# Substitutions in a minibinder against a Paenibacillus helix-turn-helix protein

The starting design was a helical minibinder of 93 residues that rested its first two helices against a helix-turn-helix domain-containing protein from Paenibacillus. The target sequence may represent just one domain of that protein.

Target sequence: MQTDIGQPELQSLLLLMYRNFPDVVNIDQLCVMLGNISTKTAYKLLQAERIQHFKIGRIYKIPKIYIIEYLATVINGTSPSSFHTLPH

Starting design: SNESPEEKLERIKLLIRILIGIDEFMVKAAKEGNFSRAEVNISKRVLRLIRRNMKKLGASEKTLRWARRKTREMIRLVLRLLEENRKAKAAAQ

Co-folded model of the target and the binder:
Amino acid sequence: MQTDIGQPELQSLLLLMYRNFPDVVNIDQLCVMLGNISTKTAYKLLQAERIQHFKIGRIYKIPKIYIIEYLATVINGTSPSSFHTLPH
Amino acid sequence: SNESPEEKLERIKLLIRILIGIDEFMVKAAKEGNFSRAEVNISKRVLRLIRRNMKKLGASEKTLRWARRKTREMIRLVLRLLEENRKAKAAAQ
Repeated sequence: MQTDIGQPELQSLLLLMYRNFPDVVNIDQLCVMLGNISTKTAYKLLQAERIQHFKIGRIYKIPKIYIIEYLATVINGTSPSSFHTLPH
Repeated sequence: SNESPEEKLERIKLLIRILIGIDEFMVKAAKEGNFSRAEVNISKRVLRLIRRNMKKLGASEKTLRWARRKTREMIRLVLRLLEENRKAKAAAQ
């Protein structure tokens, strides 16, 4: 842990940053939230289970809280889904 | 490490996008009058953490210098906007 920034402060900044997005977003909104990435990249993240989500039929639905959680873990340098890659 | 060079590069690219996103958000929030000096300080600490993680992932020194310079320039702009907003609000009263 190299940073003194607390999780509440980080989550507060991210929540403020994304306050105008709904609680559940579609794929296009996810792309915007991750810095205007391509839909191809966004689908890869979802298919790799890097961001928790659900589908209604073929439509991806991504709760904003899981996007915030993903961003927080990326910023802290930790894996969002317990990617404990054992160093060996 | 246990990540491929390609995976590390993709993480660096993501961190760069997040850094740019935070910079742009700060400027927008400052323009709207919805951003305080306390939030600037939090943002600076987050941006520093992003840069440290880029370094751990093997980002080039050129990239790290760019990221540091960009952050410094955006913070300077944000602080100027906060001061201008404060002066404009005082003049309107």

Every structure and outcome described here came from computation, not from a laboratory measurement.

On the binder's first helix, Leu14, Leu15 and Ile18 covered a hydrophobic patch formed by target Tyr70, Leu71, Val74 and Ile75. Binder Arg17 lay against target Ile37, while binder Ile22 and Phe25 met target Met17. From the second helix, Ile42 and Val46 touched target Leu13, and binder Leu49, Ile50 and Asn53 gathered around target Ile75. A salt bridge joined binder Arg45 to target Glu9.

Each mutant was made from, and compared with, the best design so far, called the baseline.

## V46W

The V46W mutant was predicted to bind far more weakly than the starting design. Val46, on the binder's second helix, had nestled among target Ile5, Leu10 and Leu13. With tryptophan there, the binder could not be placed reliably. The indole ring was probably too large for a space that suited valine.

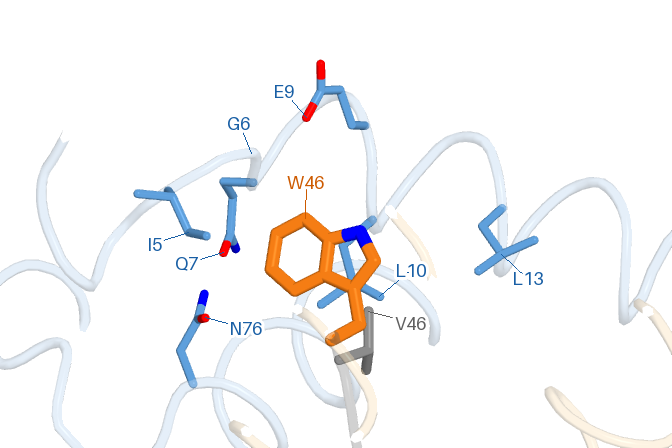
V46W is shown with the old side chain in gray, the new one in orange, and target residues including Ile5, Leu10 and Leu13 in blue. Throughout, dashed lines are the polar contacts of just the one model drawn; the text goes by what most predictions agree on, which may be fewer bonds.

## L15Q

Predicted affinity decreased sharply with L15Q. Leu15, on the binder's first helix, had rested on target Val74, and the mutant had no dependable binding arrangement. Glutamine is close to leucine in size but ends in a polar amide, which suggests that this position needed hydrophobic character.

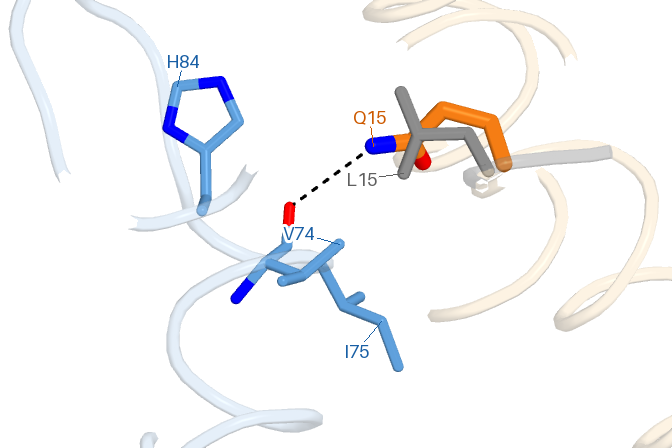
L15Q is shown beside target Val74, Ile75 and His84.

## I18Y+S43N

Together, I18Y and S43N gave a mutant predicted to bind more weakly. Binder Ile18 had touched target Leu71, Val74 and Ile75. The tyrosine gave up Val74, reached target Leu34 and hydrogen-bonded to the target's own Tyr18. On the second helix, Ser43 had only grazed target Leu13, whereas Asn43 leaned on target Met17.

The binder also shifted: its Val46 traded target Leu10 for target Leu14, and its Leu49 left target Ile75. That disturbance may have outweighed the new hydrogen bond, though neither substitution could be blamed individually.

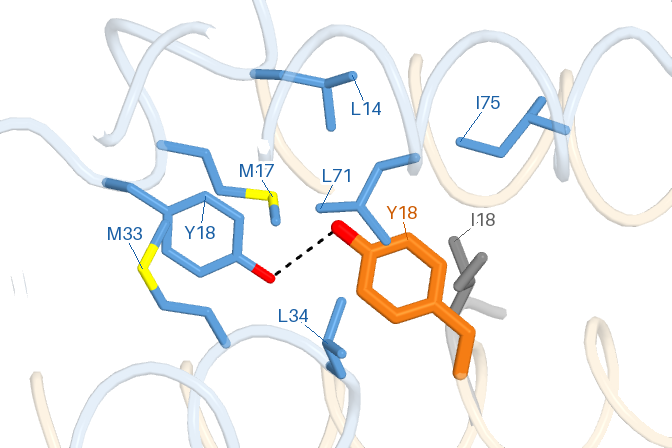
I18Y is shown among target residues including Tyr18, Leu34, Leu71 and Ile75.

## I18V+R45Y

Combining I18V with R45Y greatly decreased predicted affinity and left the binder's position uncertain. Valine offered less surface than binder Ile18 to target Leu71, Val74 and Ile75, while tyrosine lacked the charge that had paired binder Arg45 with target Glu9. Either loss, or both, could have been responsible.

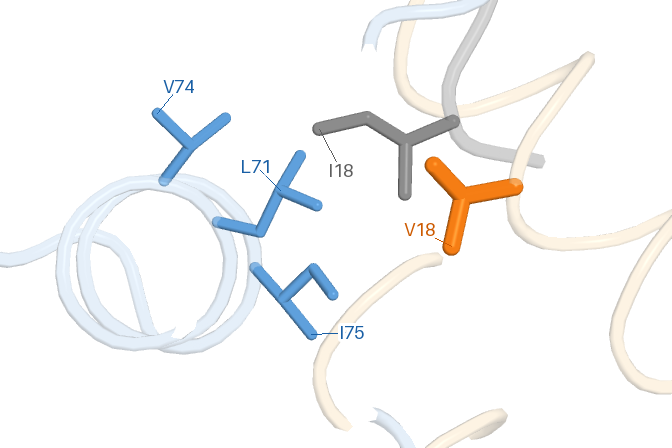
I18V is shown with target Leu71, Val74 and Ile75.

## L15G

With L15G, the design was predicted to bind much more weakly. Glycine removed the side chain that had covered target Val74, and no trustworthy complex emerged. Glycine also tends to destabilize helices, but the similar result with glutamine pointed to lost hydrophobic contact as a shared cause.

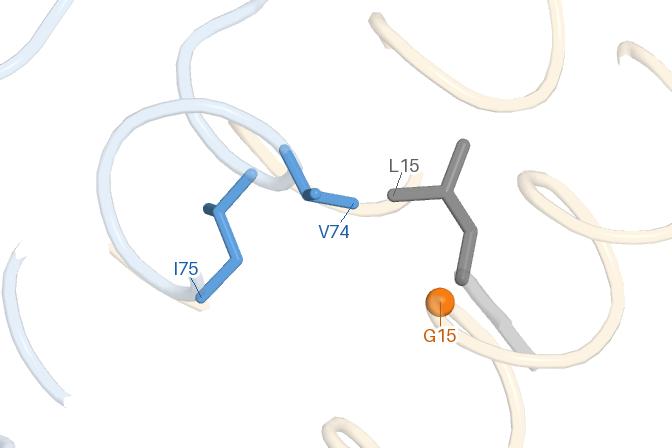
L15G is shown next to target Val74 and Ile75.

## E32R+K56T

A large decrease in predicted affinity followed E32R+K56T. Neither Glu32 on the binder's first helix nor Lys56 on its second had made a consistent target contact, and the mutant could not be positioned with confidence. The contacts therefore did not explain the result. Repulsion between the new arginine and nearby target Arg19 was one untested possibility.

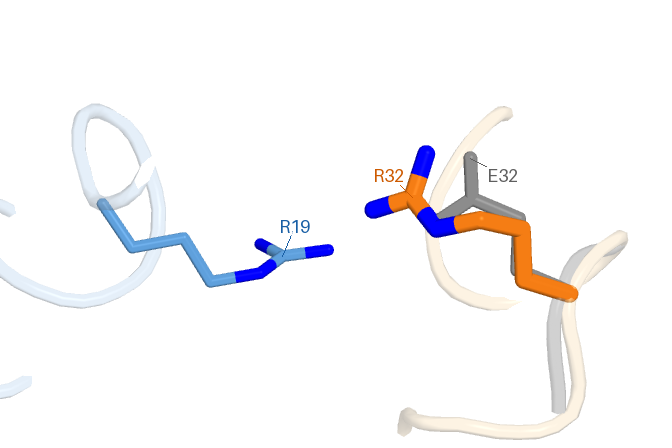
E32R is shown near target Arg19, with the mutant superimposed on the baseline's pose.

## L15V+R45Y

The L15V+R45Y mutant was predicted to bind far more weakly. It shortened the binder side chain facing target Val74 and removed the charge facing target Glu9, and its placement was unreliable. Both mutants containing R45Y had fared badly, which hinted that the salt bridge mattered, but each had also trimmed a hydrophobic contact residue.

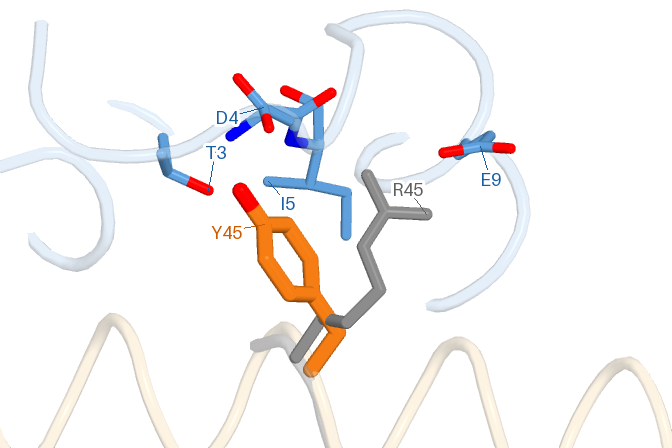
R45Y is overlaid on the baseline's pose, beside target Thr3, Asp4, Ile5 and Glu9.

## L14M+V46Y

Predicted affinity fell steeply with L14M+V46Y, so the starting design remained the baseline. Binder Leu14 had lain against target Tyr70 and Val74, and binder Val46 against target Ile5, Leu10 and Leu13. The mutant gave no credible arrangement to inspect. Crowding by an aromatic ring at position 46 would fit the V46W result, although the methionine may have contributed.

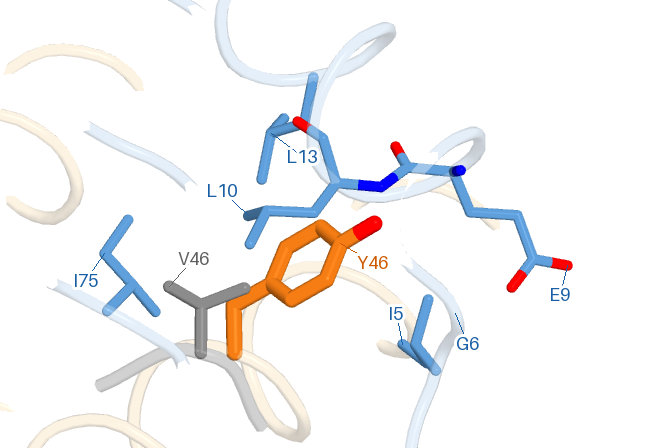
V46Y is shown among target residues including Ile5, Leu10, Leu13 and Ile75.

## I18M+N34E

The I18M+N34E mutant was predicted to bind more tightly and became the baseline. Binder Met18 kept the contacts with target Leu71 and Ile75 but let go of Val74. In a binder loop, Asn34 had brushed target Arg19, whereas Glu34 had no regular partner.

The binder shifted, bringing its Leu14 onto target Leu71 and its Arg17 onto target Gly35. Flexible, unbranched methionine may have let the first helix settle more comfortably. Glutamate might also have suited the positive charge of target Arg19 from a distance, and the two effects were not separated.

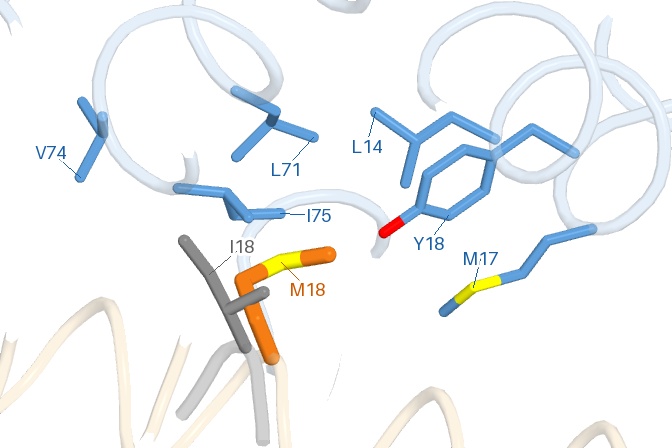
I18M is shown with target residues including Met17, Leu71, Val74 and Ile75.

## F25A

F25A caused a large decrease in predicted affinity relative to the new baseline. Phe25, on the binder's first helix, had covered target Leu16 and Met17, and without its ring the binder found no well-defined position. Alanine's methyl group presumably could not span that hydrophobic surface.

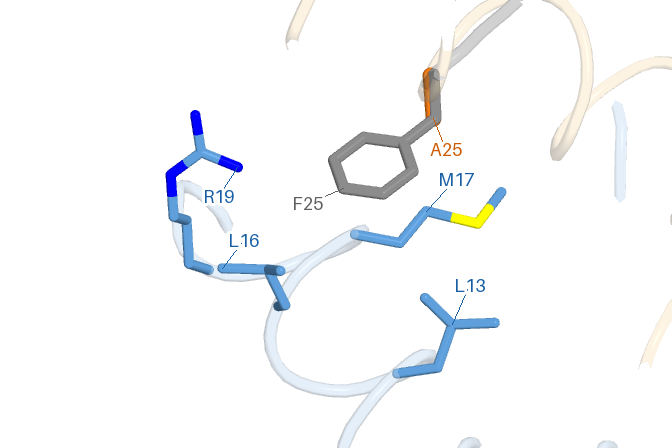
F25A is superimposed on the baseline's pose, with target Leu13, Leu16, Met17 and Arg19.

## L49A

Predicted affinity increased with L49A, which was carried forward alongside I18M+N34E. Leu49, on the binder's second helix, had pressed against target Ile75 and Asn76, while alanine only skimmed those residues and target Ile5.

Elsewhere, binder Arg17 gained a hydrogen bond to the backbone of target Gly35, and binder Asn53 moved its hydrogen bond from the backbone of target Ile75 to that of Val74. Binder Met18 lost contact with target Ile75. The smaller side chain may have made room for a better overall fit, a reminder that a residue can touch the target without helping.

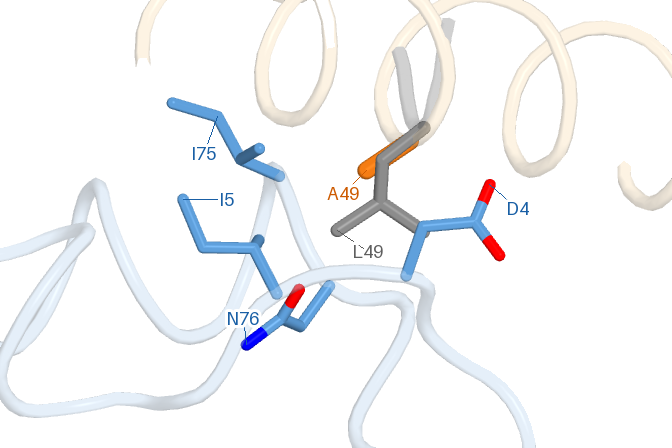
L49A is shown near target Asp4, Ile5, Ile75 and Asn76.

## F35M

The F35M mutant was predicted to bind more weakly and was not retained. Neither phenylalanine nor methionine at this binder loop position engaged the target consistently, so the contacts offered no explanation. The ring may have helped support the turn between the first two helices.

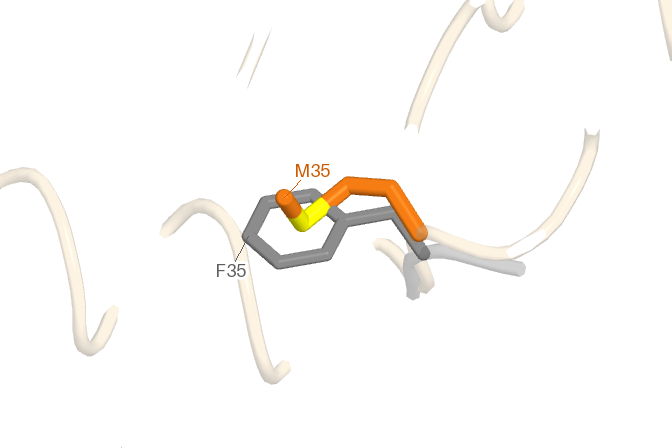
F35M is shown with no target residue close enough to be drawn.

## I42V+R48D

I42V+R48D left predicted affinity about the same, and the baseline stood. On the binder's second helix, Ile42 had by then made only glancing contact with target Ile5, Glu9 and Leu13, whereas Val42 sat against Leu13. Binder position 48 had no persistent partner as either arginine or aspartate. The substitutions may each have been mild, or their effects may have cancelled.

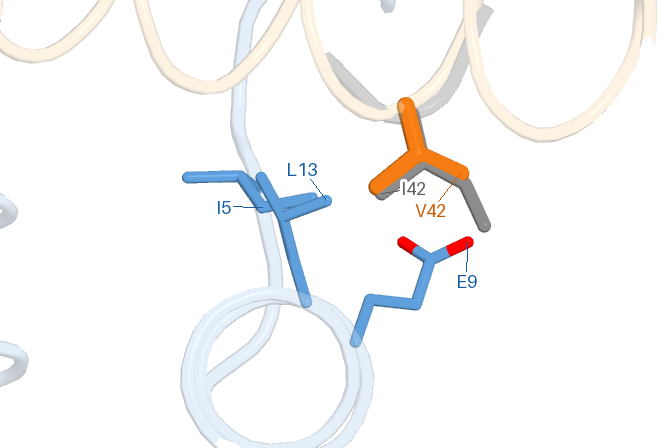
I42V is shown beside target Ile5, Glu9 and Leu13.

## D23E

With D23E, the design was predicted to bind about as tightly as the baseline, which was kept. This position on the binder's first helix had no lasting target contact before or after. Adding a methylene group while preserving the charge apparently mattered little there.

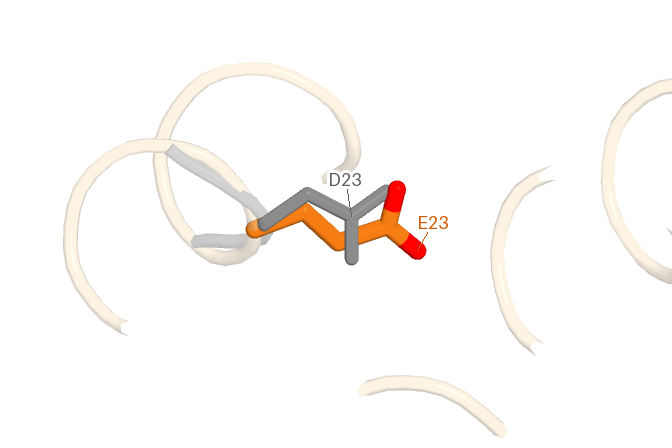
D23E is shown without target residues, as none lay near enough to draw.

## I22V+N53Q

Pairing I22V with N53Q increased predicted affinity, and both joined the baseline. Binder Ile22 had rested on target Met17, which the shorter valine scarcely reached. Binder Asn53 had hydrogen-bonded to the backbone of target Val74 and touched Gly77, whereas glutamine only brushed the target stretch from Val74 to Gly77.

As both sites loosened, binder Ile42 settled onto target Leu13. A small adjustment in fit may have helped, but the local contacts did not readily explain the gain, and neither substitution was tested alone.

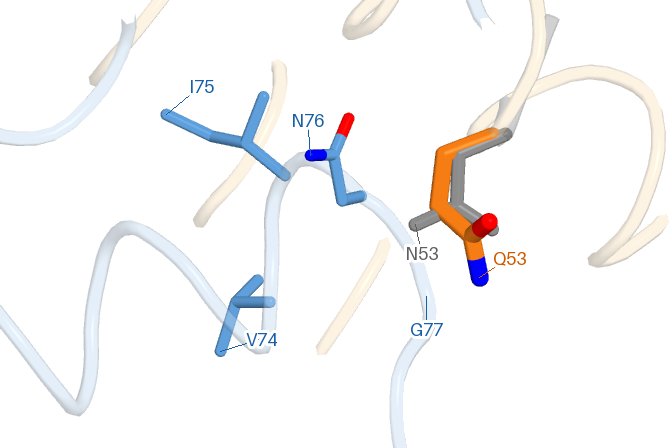
N53Q is shown alongside target Val74, Ile75, Asn76 and Gly77.

## E39Q+E73R

Predicted affinity was essentially unchanged by E39Q+E73R, and neither substitution was kept. Position 39, on the binder's second helix, grazed target Leu16 as either glutamate or glutamine. Position 73, on its third helix, had no stable target contact in either form. Both charge changes probably lay too far from the core of the interface to matter much.

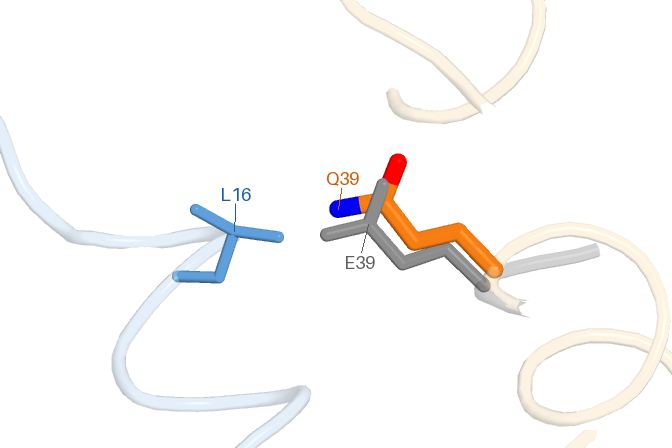
E39Q is shown near target Leu16.

## The final design

The best design overall carried I18M+I22V+N34E+L49A+N53Q and was predicted to bind far more tightly than the starting design.

Final sequence: SNESPEEKLERIKLLIRMLIGVDEFMVKAAKEGEFSRAEVNISKRVLRAIRRQMKKLGASEKTLRWARRKTREMIRLVLRLLEENRKAKAAAQ

Its interface was modelled with confidence and had a hydrophobic center bordered by polar contacts. Binder Glu32 formed a salt bridge with target Arg19, which in hindsight offered a possible reason for the E32R+K56T result. Binder Arg48 and Arg52 both paired with target Asp4. None of these binder residues had been substituted, so the changes had reshaped contacts beyond their own positions.

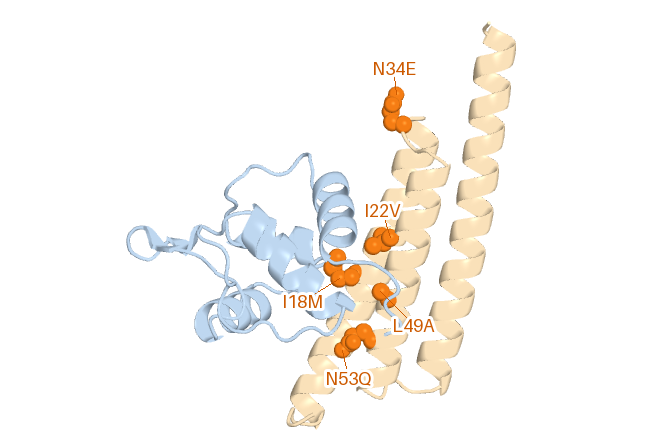
The whole final complex is shown with the target in pale blue, the binder in pale orange, and side chains that differ from the start as orange spheres.

## What this target wants from a binder

The predictions favored a hydrophobic face spread over two helices. On the first, binder Leu14, Leu15 and Met18 covered the target patch around Tyr70, Leu71, Val74 and Ile75, while the large ring of binder Phe25 lay over target Leu13, Leu16 and Met17. On the second, compact Val46 fitted among target Ile5, Leu10 and Leu13, flanked by binder Ile42 on target Leu13 and binder Ile50 on target Ile75. Alanine was preferred to leucine at binder position 49. Binder Met18 with Glu34, and Val22 with Gln53, were supported only as pairs.

Around that face, the favored design placed arginines at binder positions 45, 48 and 52 toward target Asp4 and Glu9, and a glutamate at position 32 toward target Arg19. Binder Arg17 hydrogen-bonded to the backbone of target Gly35 and Asn36. No single substitution isolated these polar contacts, and reversing the charge at position 48 had been tolerated alongside I42V.

The predictions argued against bulky aromatics at binder position 46, a polar or missing side chain at 15, and loss of the ring at 25 or 35. Less certainly, because each came with another substitution, they also disfavored tyrosine at 18 or 45, valine at 15 or 18, and arginine at 32.